Researcher: An arginine on a helix, near a methionine, marks this site on methylated-DNA--[protein]-cysteine S-methyltransferase from Candidatus Bathyarchaeota archaeon RBG_13_60_20.

The target is: MKLRFHRFHTAFGEFAVVWDHSEKIKKVYLPGKSVSLKRDFPSAEPAVSPNISSTSEDIIRFLDGRDVRFNLGLVALEECSSFQRRVLLAEYGIPRGYVSTYRRIAEHVGSPGGSRAVGGALSGNPFPIIIPCHRAVRSDGGLGGYQGGLEMKKRLLAMEGVGLTRNKVNMKLVYY

The starting nanobody is: EVQLVESGGGLVQAGGSLRLSCVASGITSNLNNMAWYRQPPGNERDWVATINSDSTFYADSVKGRFTVSRDNAKNTLYLQMNSLEPEDTATYYCWDLLTRIWGQGTLVTVSS

Computed backbone of the complex, before any changes:
């Protein structure tokens, strides 16, 4: 299988995407994370296509604070486990300006009591930004984790109008 | 380097108004994604408002009283604060969400 990668600059730093000949994105690397790209995909070669360039520009616009909705046809969701795919689809459904909790997402996907497993599935999200895993928080309003670090999570949420008071998200903004 | 300088703080009576300014300087500041935060005495910095390219957003405690705006020609972000309450007493900071630069802060004291 011929894999390709494309690196591009955003306001948050350098991103990389790994994509296949069908123009499906296999992995999005947040700033500082693409050091592992050659380890993870040793045969991937640098390349870009019009669709990958367009998606990269949508990521750039998203990170400039614009309201961008990504087409999930662009990502290789079928390669995720059934559970992770359900979690990622639920996460994708959280609108800009809202959050959900790991517990509510677990209940929404039919796995009550599975909030730790939801956290694991989101921590392994191959498509951050396209699937906005920064919109999942703890039931107490605490941020939880984020692949790009908690400062990046705070910035993304603040950019979407979800700020913190006393280090907690406004729980009136919870979706599901 | 980008620098942010807040001004316009001071002492005001409850019910009064103040306008804060945040002047940006440096190579990359375009004010497209800016936030106001405030730090009440002895507390964390709390989010107040965000202005991005498309929208403005406000914390529930300030909706309808505070308005964020910008003047790109002057590289200045504003926070118009009306109907001020003693609970609005804090040091107010602007934050560039893209560069992660904070200003030095301006103190607002609202007396009863």
């Amino acid at each position: 299988m011929k894999l390709r990668f494309h690196r591009f600059h955003t306001a948050f730093g350098e991103f990389a995407v790994v994509w296949d000949h069908s123009e499906k994105i296999k992995k999005v690397y947040l700033p500082g994370k693409s050091v592992s790209l050659k380890r993870d995909f040793p045969s991937a070669e640098p390349a870009v296509s019009p669709n990958i360039s367009s998606t990269s520009e949508d990521i750039i616009r998203f990170l400039d604070g614009r309201d961008v909705r990504f087409n999930l046809g662009l990502v290789a969701l079928e390669e995720c486990s059934s559970f992770q795919r359900r979690v990622l689809l639920a996460e994708y459904g959280i609108p800009r300006g809202y959050v959900s909790t790991y517990r509510r997402i677990a209940e929404h996907v039919g796995s009550p009591g599975g909030s730790r497993a939801v956290g694991g599935a989101l921590s392994g999200n191959p498509f951050p930004i396209i699937i906005p895993c920064h919109r999942a928080v703890r039931s107490d309003g605490g941020l939880g984790g984020y692949q790009g670090g908690l400062e990046m999570k705070k910035r993304l949420l603040a950019m979407e109008g979800v700020g913190l008071t006393r280090n907690k998200v406004n729980m009136k903004l919870v979706y599901y | 380097e980008v620098q942010l300088v807040e001004s316009g703080g001071g002492l005001v009576q409850a019910g009064g108004s103040l306008r804060l300014s945040c002047v940006a300087s440096g190579i990359t500041s375009n004010l497209n994604n800016m936030a106001w935060y405030r730090q009440p005495p002895g507390n964390e910095r709390d989010w107040v408002a965000t202005i991005n390219s498309d929208s403005t957003f406000y914390a529930d405690s300030v909706k309808g009283r505070f308005t964020v705006s910008r003047d790109n020609a002057k590289n200045t972000l504003y926070l118009q604060m009306n109907s001020l309450e003693p609970e609005d007493t804090a040091t107010y900071y602007c934050w560039d969400l893209l560069t992660r630069i904070w200003g030095q802060g301006t103190l607002v004291t609202v007396s009863s």

Modeller: All structures and outcomes here are computed predictions, untested by experiment. Numbering is sequential along each chain, with no antibody scheme.

Researcher: In the binder's CDR2, Asn52 hydrogen-bonds to the target's Met159 backbone, and Phe57 rests on target Glu160 and Gly161. Would serine in place of Asn52 and leucine in place of Phe57 strengthen binding?

Modeller: No, predicted binding weakens greatly. The mutant has no reliable placement, and neither substitution can be blamed alone.

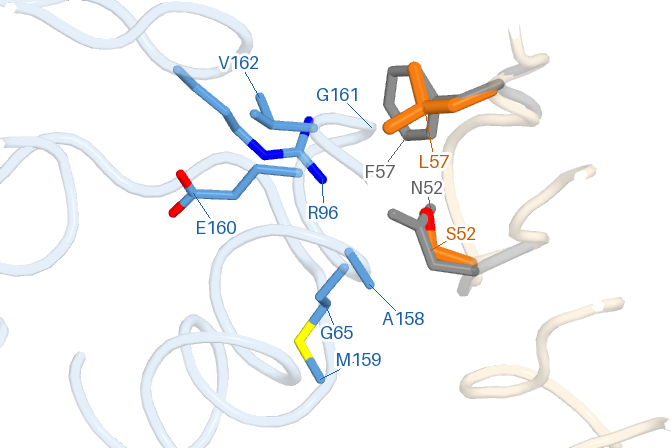
Ser52 and Leu57 overlaid on the earlier pose, with old side chains gray, new ones orange, and target residues, including Met159 and Glu160, blue. Dashes in these pictures mark polar contacts in a single prediction; the text goes by what most predictions agree on, which may be fewer bonds.

Researcher: CDR3's Arg100 forms a salt bridge with target Glu151 and lies against target Arg155. Does tyrosine in place of Arg100, with proline in place of Asn52, help or harm?

Modeller: It harms predicted binding severely. Tyr100 touches both residues and hydrogen-bonds to Arg155, but Pro52 only grazes the target. The lost Asn52 bond may contribute.

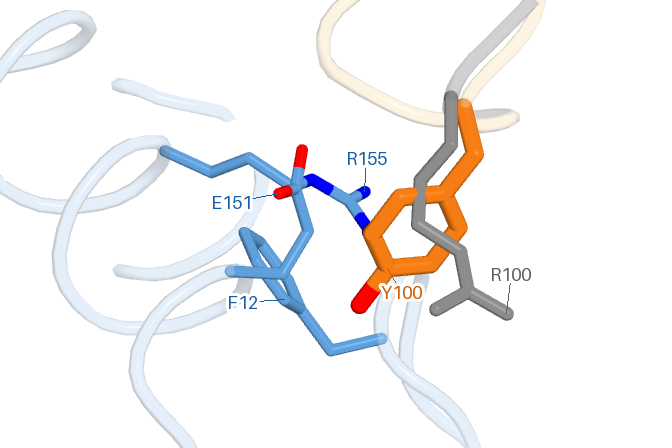
Tyr100 beside target Glu151 and Arg155.

Researcher: CDR2's Ser53 brushes target Asp64 and Arg66. CDR3's Leu98 contacts target Ala11 and Phe12, and its backbone bonds to target Arg155. What is expected from arginine in place of Ser53 and tyrosine in place of Leu98?

Modeller: Much weaker binding is expected, although both gain bonds to Asp64. Arg53 may repel Arg66, or tyrosine may be too bulky.

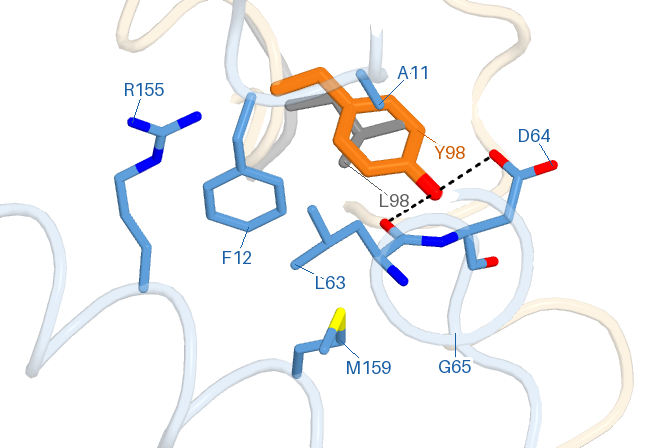
Tyr98 near target Ala11, Phe12 and Asp64.

Researcher: Would isoleucine in place of Leu98, alone at that nonpolar patch, strengthen binding?

Modeller: Yes, predicted binding strengthens, and this becomes the working design. The contacts are unchanged, so they don't explain it; isoleucine's branching may fit better.

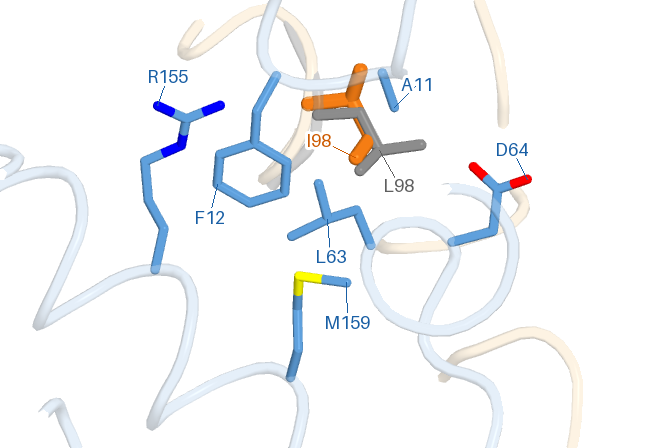
Ile98 beside target Ala11 and Phe12.

Researcher: CDR1's Asn32 has no lasting target contact. Does leucine in place of Asn32 help or harm?

Modeller: It harms predicted binding. Leucine makes no lasting contact either, but binder Asp54 loses its salt bridge to target Arg66, suggesting an indirect effect on the loops.

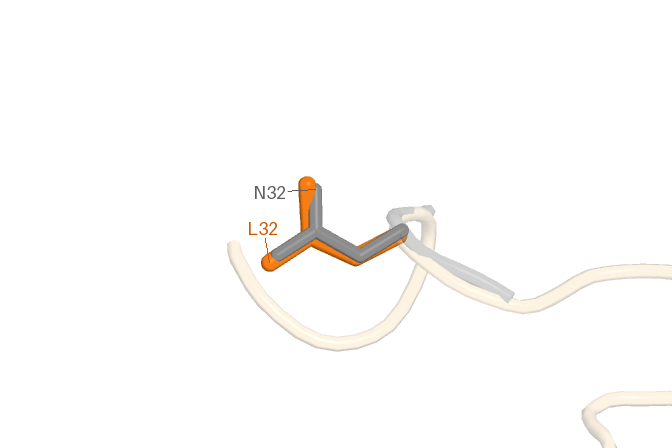
Leu32, with no target residue close enough to draw.

Researcher: CDR3's Leu97 lies against target Arg155, Ala158 and Met159, its backbone bonding to Arg155. What should arginine in place of Leu97 do?

Modeller: It is expected to diminish binding sharply, with no dependable pose. A positive charge probably suits neither the nonpolar surface nor the neighbouring arginine.

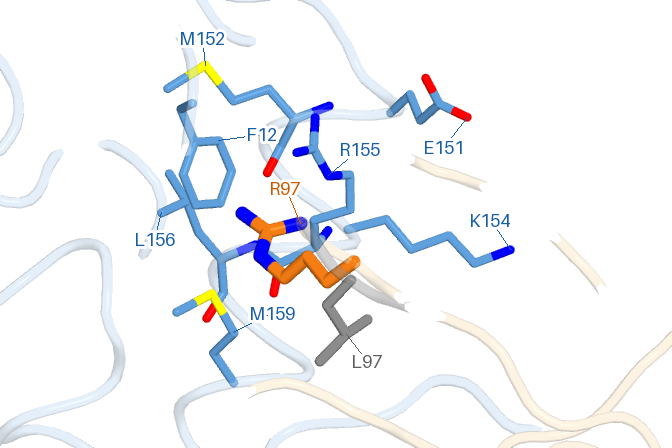
Arg97 overlaid on the earlier pose near target Arg155 and Met159.

Researcher: CDR1's Asn33 bonds to the target's Asp64 backbone and touches its Met159. CDR2's Thr50 touches target Ala158 and bonds to its backbone. Would phenylalanine in place of Asn33 and tryptophan in place of Thr50 strengthen binding?

Modeller: No, it is predicted to weaken greatly, and the placement becomes uncertain. Two large rings may crowd this close contact.

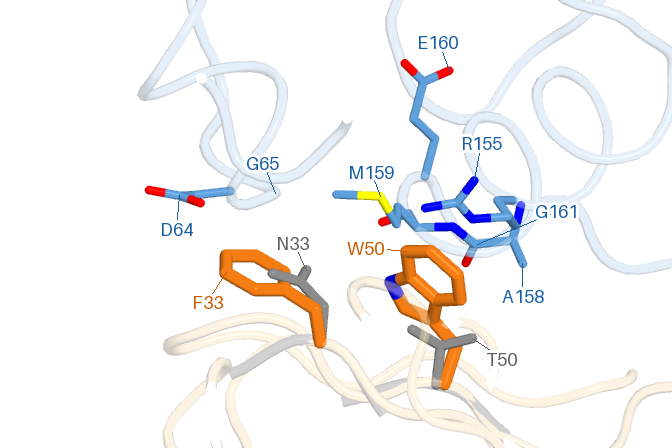
Phe33 and Trp50 overlaid on the earlier pose near target Asp64 and Ala158.

Researcher: In the working design, Asn52 bonds to the backbones of target Gly65 and Met159. Does isoleucine in place of Asn52 help or harm?

Modeller: It harms predicted binding badly, leaving no convincing pose. Isoleucine's side chain cannot make those hydrogen bonds, which is the likely reason.

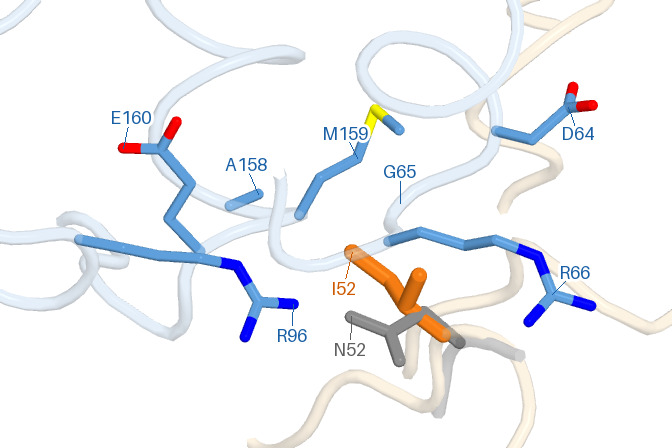
Ile52 overlaid on the earlier pose near target Gly65 and Met159.

Researcher: What is expected from asparagine in place of Ser53, which only skims target Asp64 and Arg66?

Modeller: Much weaker binding is expected. Asn53 touches Arg66 and bonds to the target's Gly65 backbone, but binder Thr50, Asp54 and Arg100 lose contacts. Accommodating the larger residue may shift the interface.

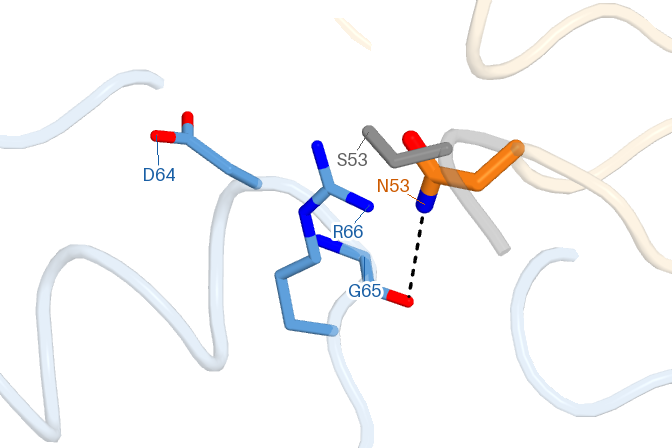
Asn53 beside target Asp64, Gly65 and Arg66.

Researcher: Would glutamate in place of Ser53 strengthen binding, together with lysine in place of Arg100, the partner of target Glu151?

Modeller: No, predicted binding falls steeply, with no settled pose. Glutamate might repel target Asp64, though this pair cannot isolate that.

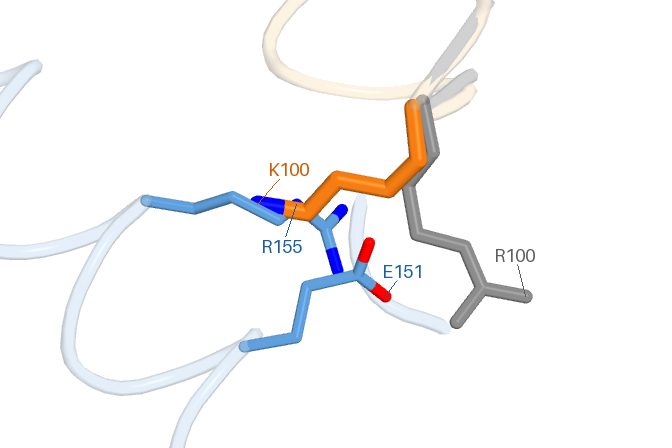
Lys100 overlaid on the earlier pose near target Glu151 and Arg155.

Researcher: Binder Asn33 and Thr50 both bond to target backbone. Do valine in place of Asn33 and valine in place of Thr50 help or harm?

Modeller: They harm predicted binding greatly, and no trustworthy complex emerges. Valine resembles threonine without its hydroxyl, so losing the bond to target Ala158 is one possible cause.

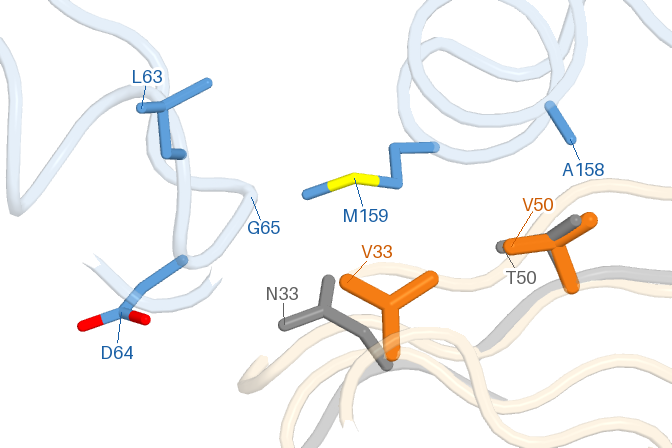
Val33 and Val50 overlaid on the earlier pose near target Asp64 and Ala158.

Researcher: Binder Phe57 covers target Glu160 and Gly161, while Ile98 meets target Ala11 and Phe12. What should leucine in place of Phe57 and asparagine in place of Ile98 do?

Modeller: They are expected to diminish binding greatly. The pose is unreliable, perhaps because two patches lose nonpolar surface at once.

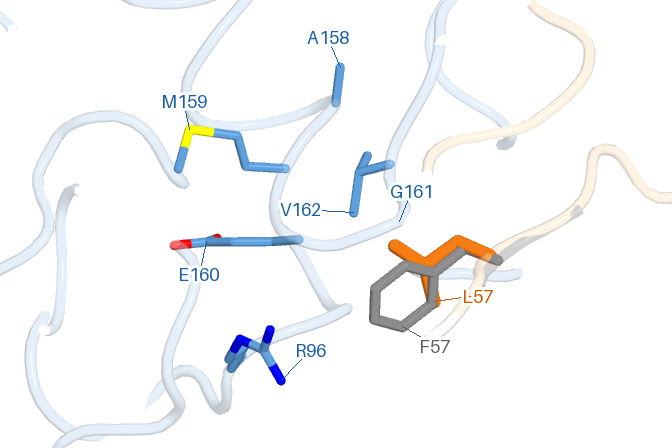
Leu57 overlaid on the earlier pose near target Glu160 and Gly161.

Researcher: Would isoleucine in place of Phe57, alone on that same surface, strengthen binding?

Modeller: No, predicted binding is far weaker. Ile57 keeps target Gly161 but loses Glu160. A flat ring probably covers this stretch better than a branched chain.

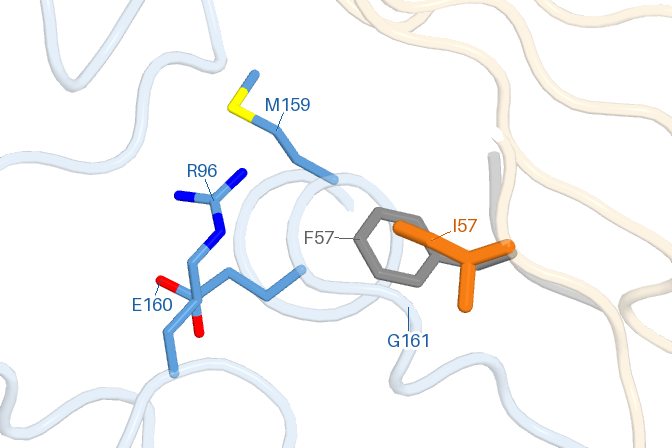
Ile57 near target Glu160 and Gly161.

Researcher: CDR3's Trp95 leans on target Lys154 and Arg155. Does asparagine in place of Trp95 help or harm?

Modeller: It harms predicted binding. Asn95 holds no steady contact, and binder Arg100 loses target Glu151. Asparagine is probably too small to replace a broad ring against those long side chains.

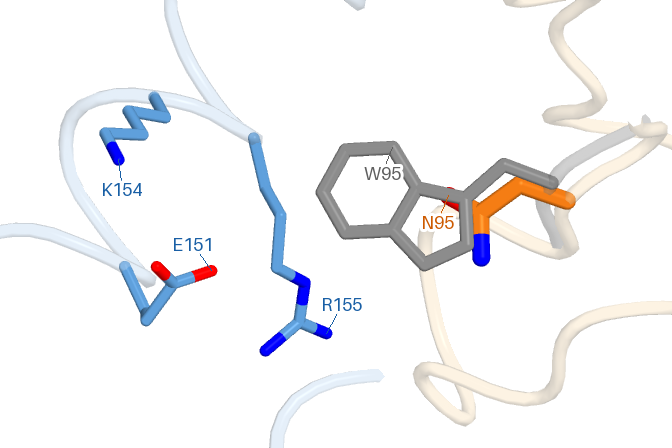
Asn95 with target Glu151, Lys154 and Arg155.

Researcher: What is expected from lysine in place of Arg100 alone, at the salt bridge to target Glu151?

Modeller: Essentially no effect is expected, so the working design stays. Lysine touches target Glu151 and Arg155 without the bridge, suggesting that it is dispensable. This also points to Glu53 as the problem in the earlier pair.

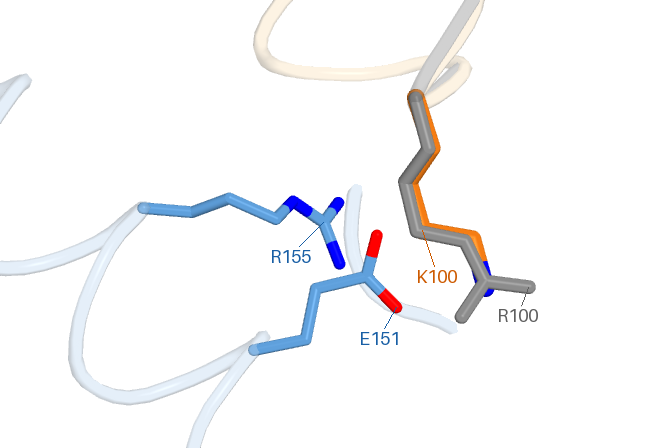
Lys100 beside target Glu151 and Arg155.

Researcher: Binder Arg100 also sits near the positive charge of target Arg155. Would glutamine in place of Arg100 strengthen binding?

Modeller: Yes, predicted binding strengthens, and Gln100 joins Ile98 in the working design. It still touches Arg155, and binder Asp54 gains a bond to the target's Asp67 backbone. Relief of repulsion, which lysine retained, probably outweighs the lost bridge.

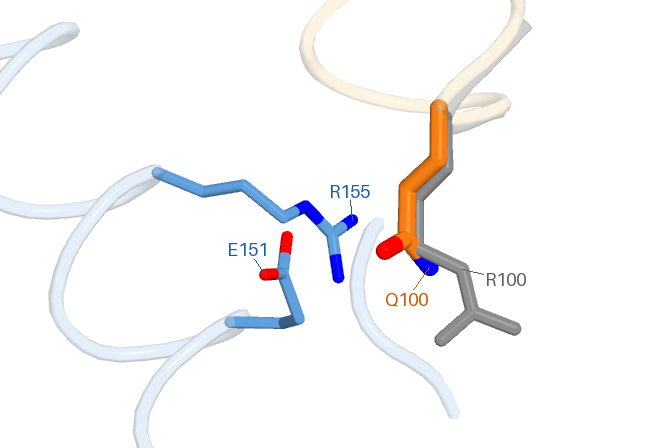
Gln100 with target Glu151 and Arg155.

Researcher: Does glycine in place of Asn52, which links the backbones of target Gly65 and Met159, help or harm?

Modeller: It harms predicted binding. Gly52 has no stable contact, and binder Ser53 and Asp54 lose contacts too. Asparagine's bonds probably anchor the loop.

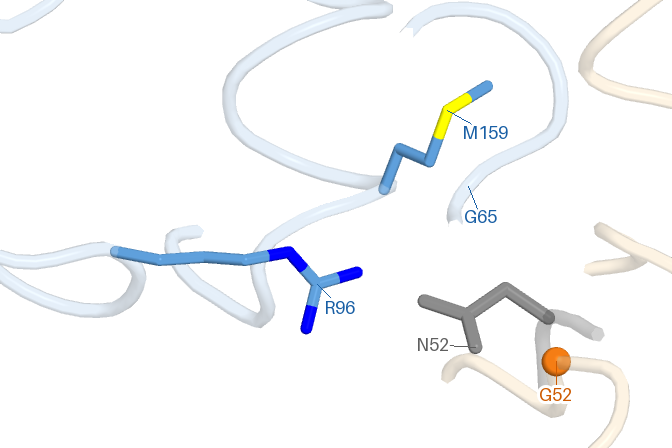
Gly52 with target Gly65, Arg96 and Met159.

Researcher: Binder Asn33 bonds to the target's Asp64 backbone, and Leu97 now touches target Arg155 and Met159. What should proline in place of Asn33 and isoleucine in place of Leu97 do?

Modeller: They are expected to enhance binding, and both are kept. Pro33 rests against target Asp64 and Met159, Ile97 adds target Ala158, and binder Asp54 gains a salt bridge to target Arg96, although binder Thr50 and Ser53 lose contacts. Closer nonpolar packing may explain the gain, but neither substitution can be credited alone.

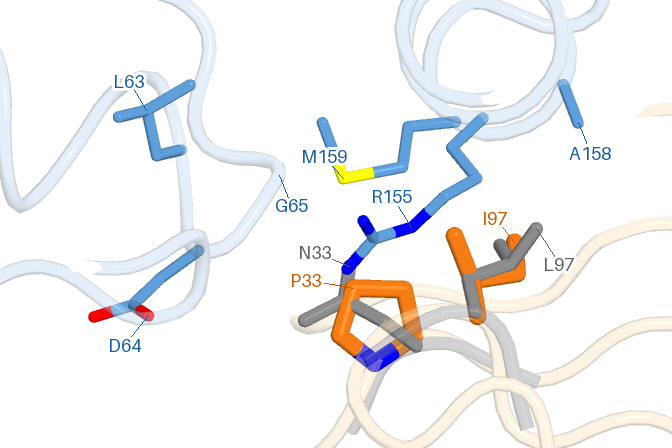
Pro33 and Ile97 near target Asp64, Ala158 and Met159.

Researcher: Which design is best overall?

Modeller: The one carrying Pro33, Ile97, Ile98 and Gln100, which is predicted to bind far better than the start, with a confidently modelled interface.

Its sequence is: EVQLVESGGGLVQAGGSLRLSCVASGITSNLNPMAWYRQPPGNERDWVATINSDSTFYADSVKGRFTVSRDNAKNTLYLQMNSLEPEDTATYYCWDIITQIWGQGTLVTVSS

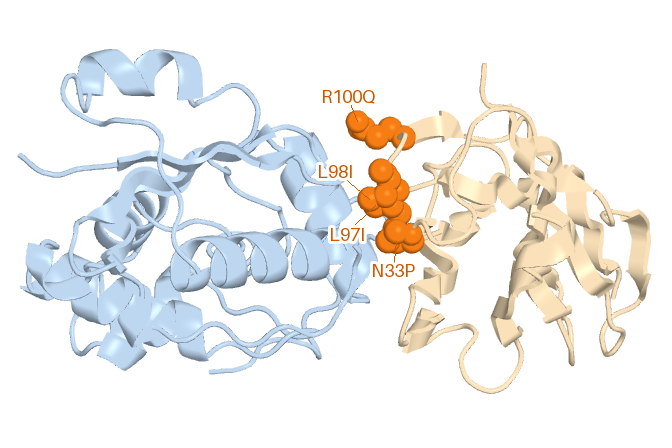
The final complex, target pale blue and binder pale orange, with substituted side chains as orange spheres.

Researcher: What does this target want from a binder?

Modeller: The predictions favor nonpolar packing around the target's Arg155 and Met159 and the adjacent Ala11 and Phe12. The binder supplies it with a broad ring at 95, isoleucine at 98, and the pairing of Pro33 with Ile97. At binder position 100, neutral glutamine is preferred to a positive charge.

They also favor small polar side chains that bond to target backbone, Thr50 and Asn52, and an aromatic ring at 57. Binder Asp54 and the framework's Asp46, Trp47 and Asp60 contact target loops, though no mutant tests them.

The modelled results argue against replacing Asn52, enlarging Ser53, removing the rings at 57 or 95, or putting arginine at 97 or leucine at 32. An added hydrogen bond is no guarantee of improvement, since several mutants gain one and still fare much worse.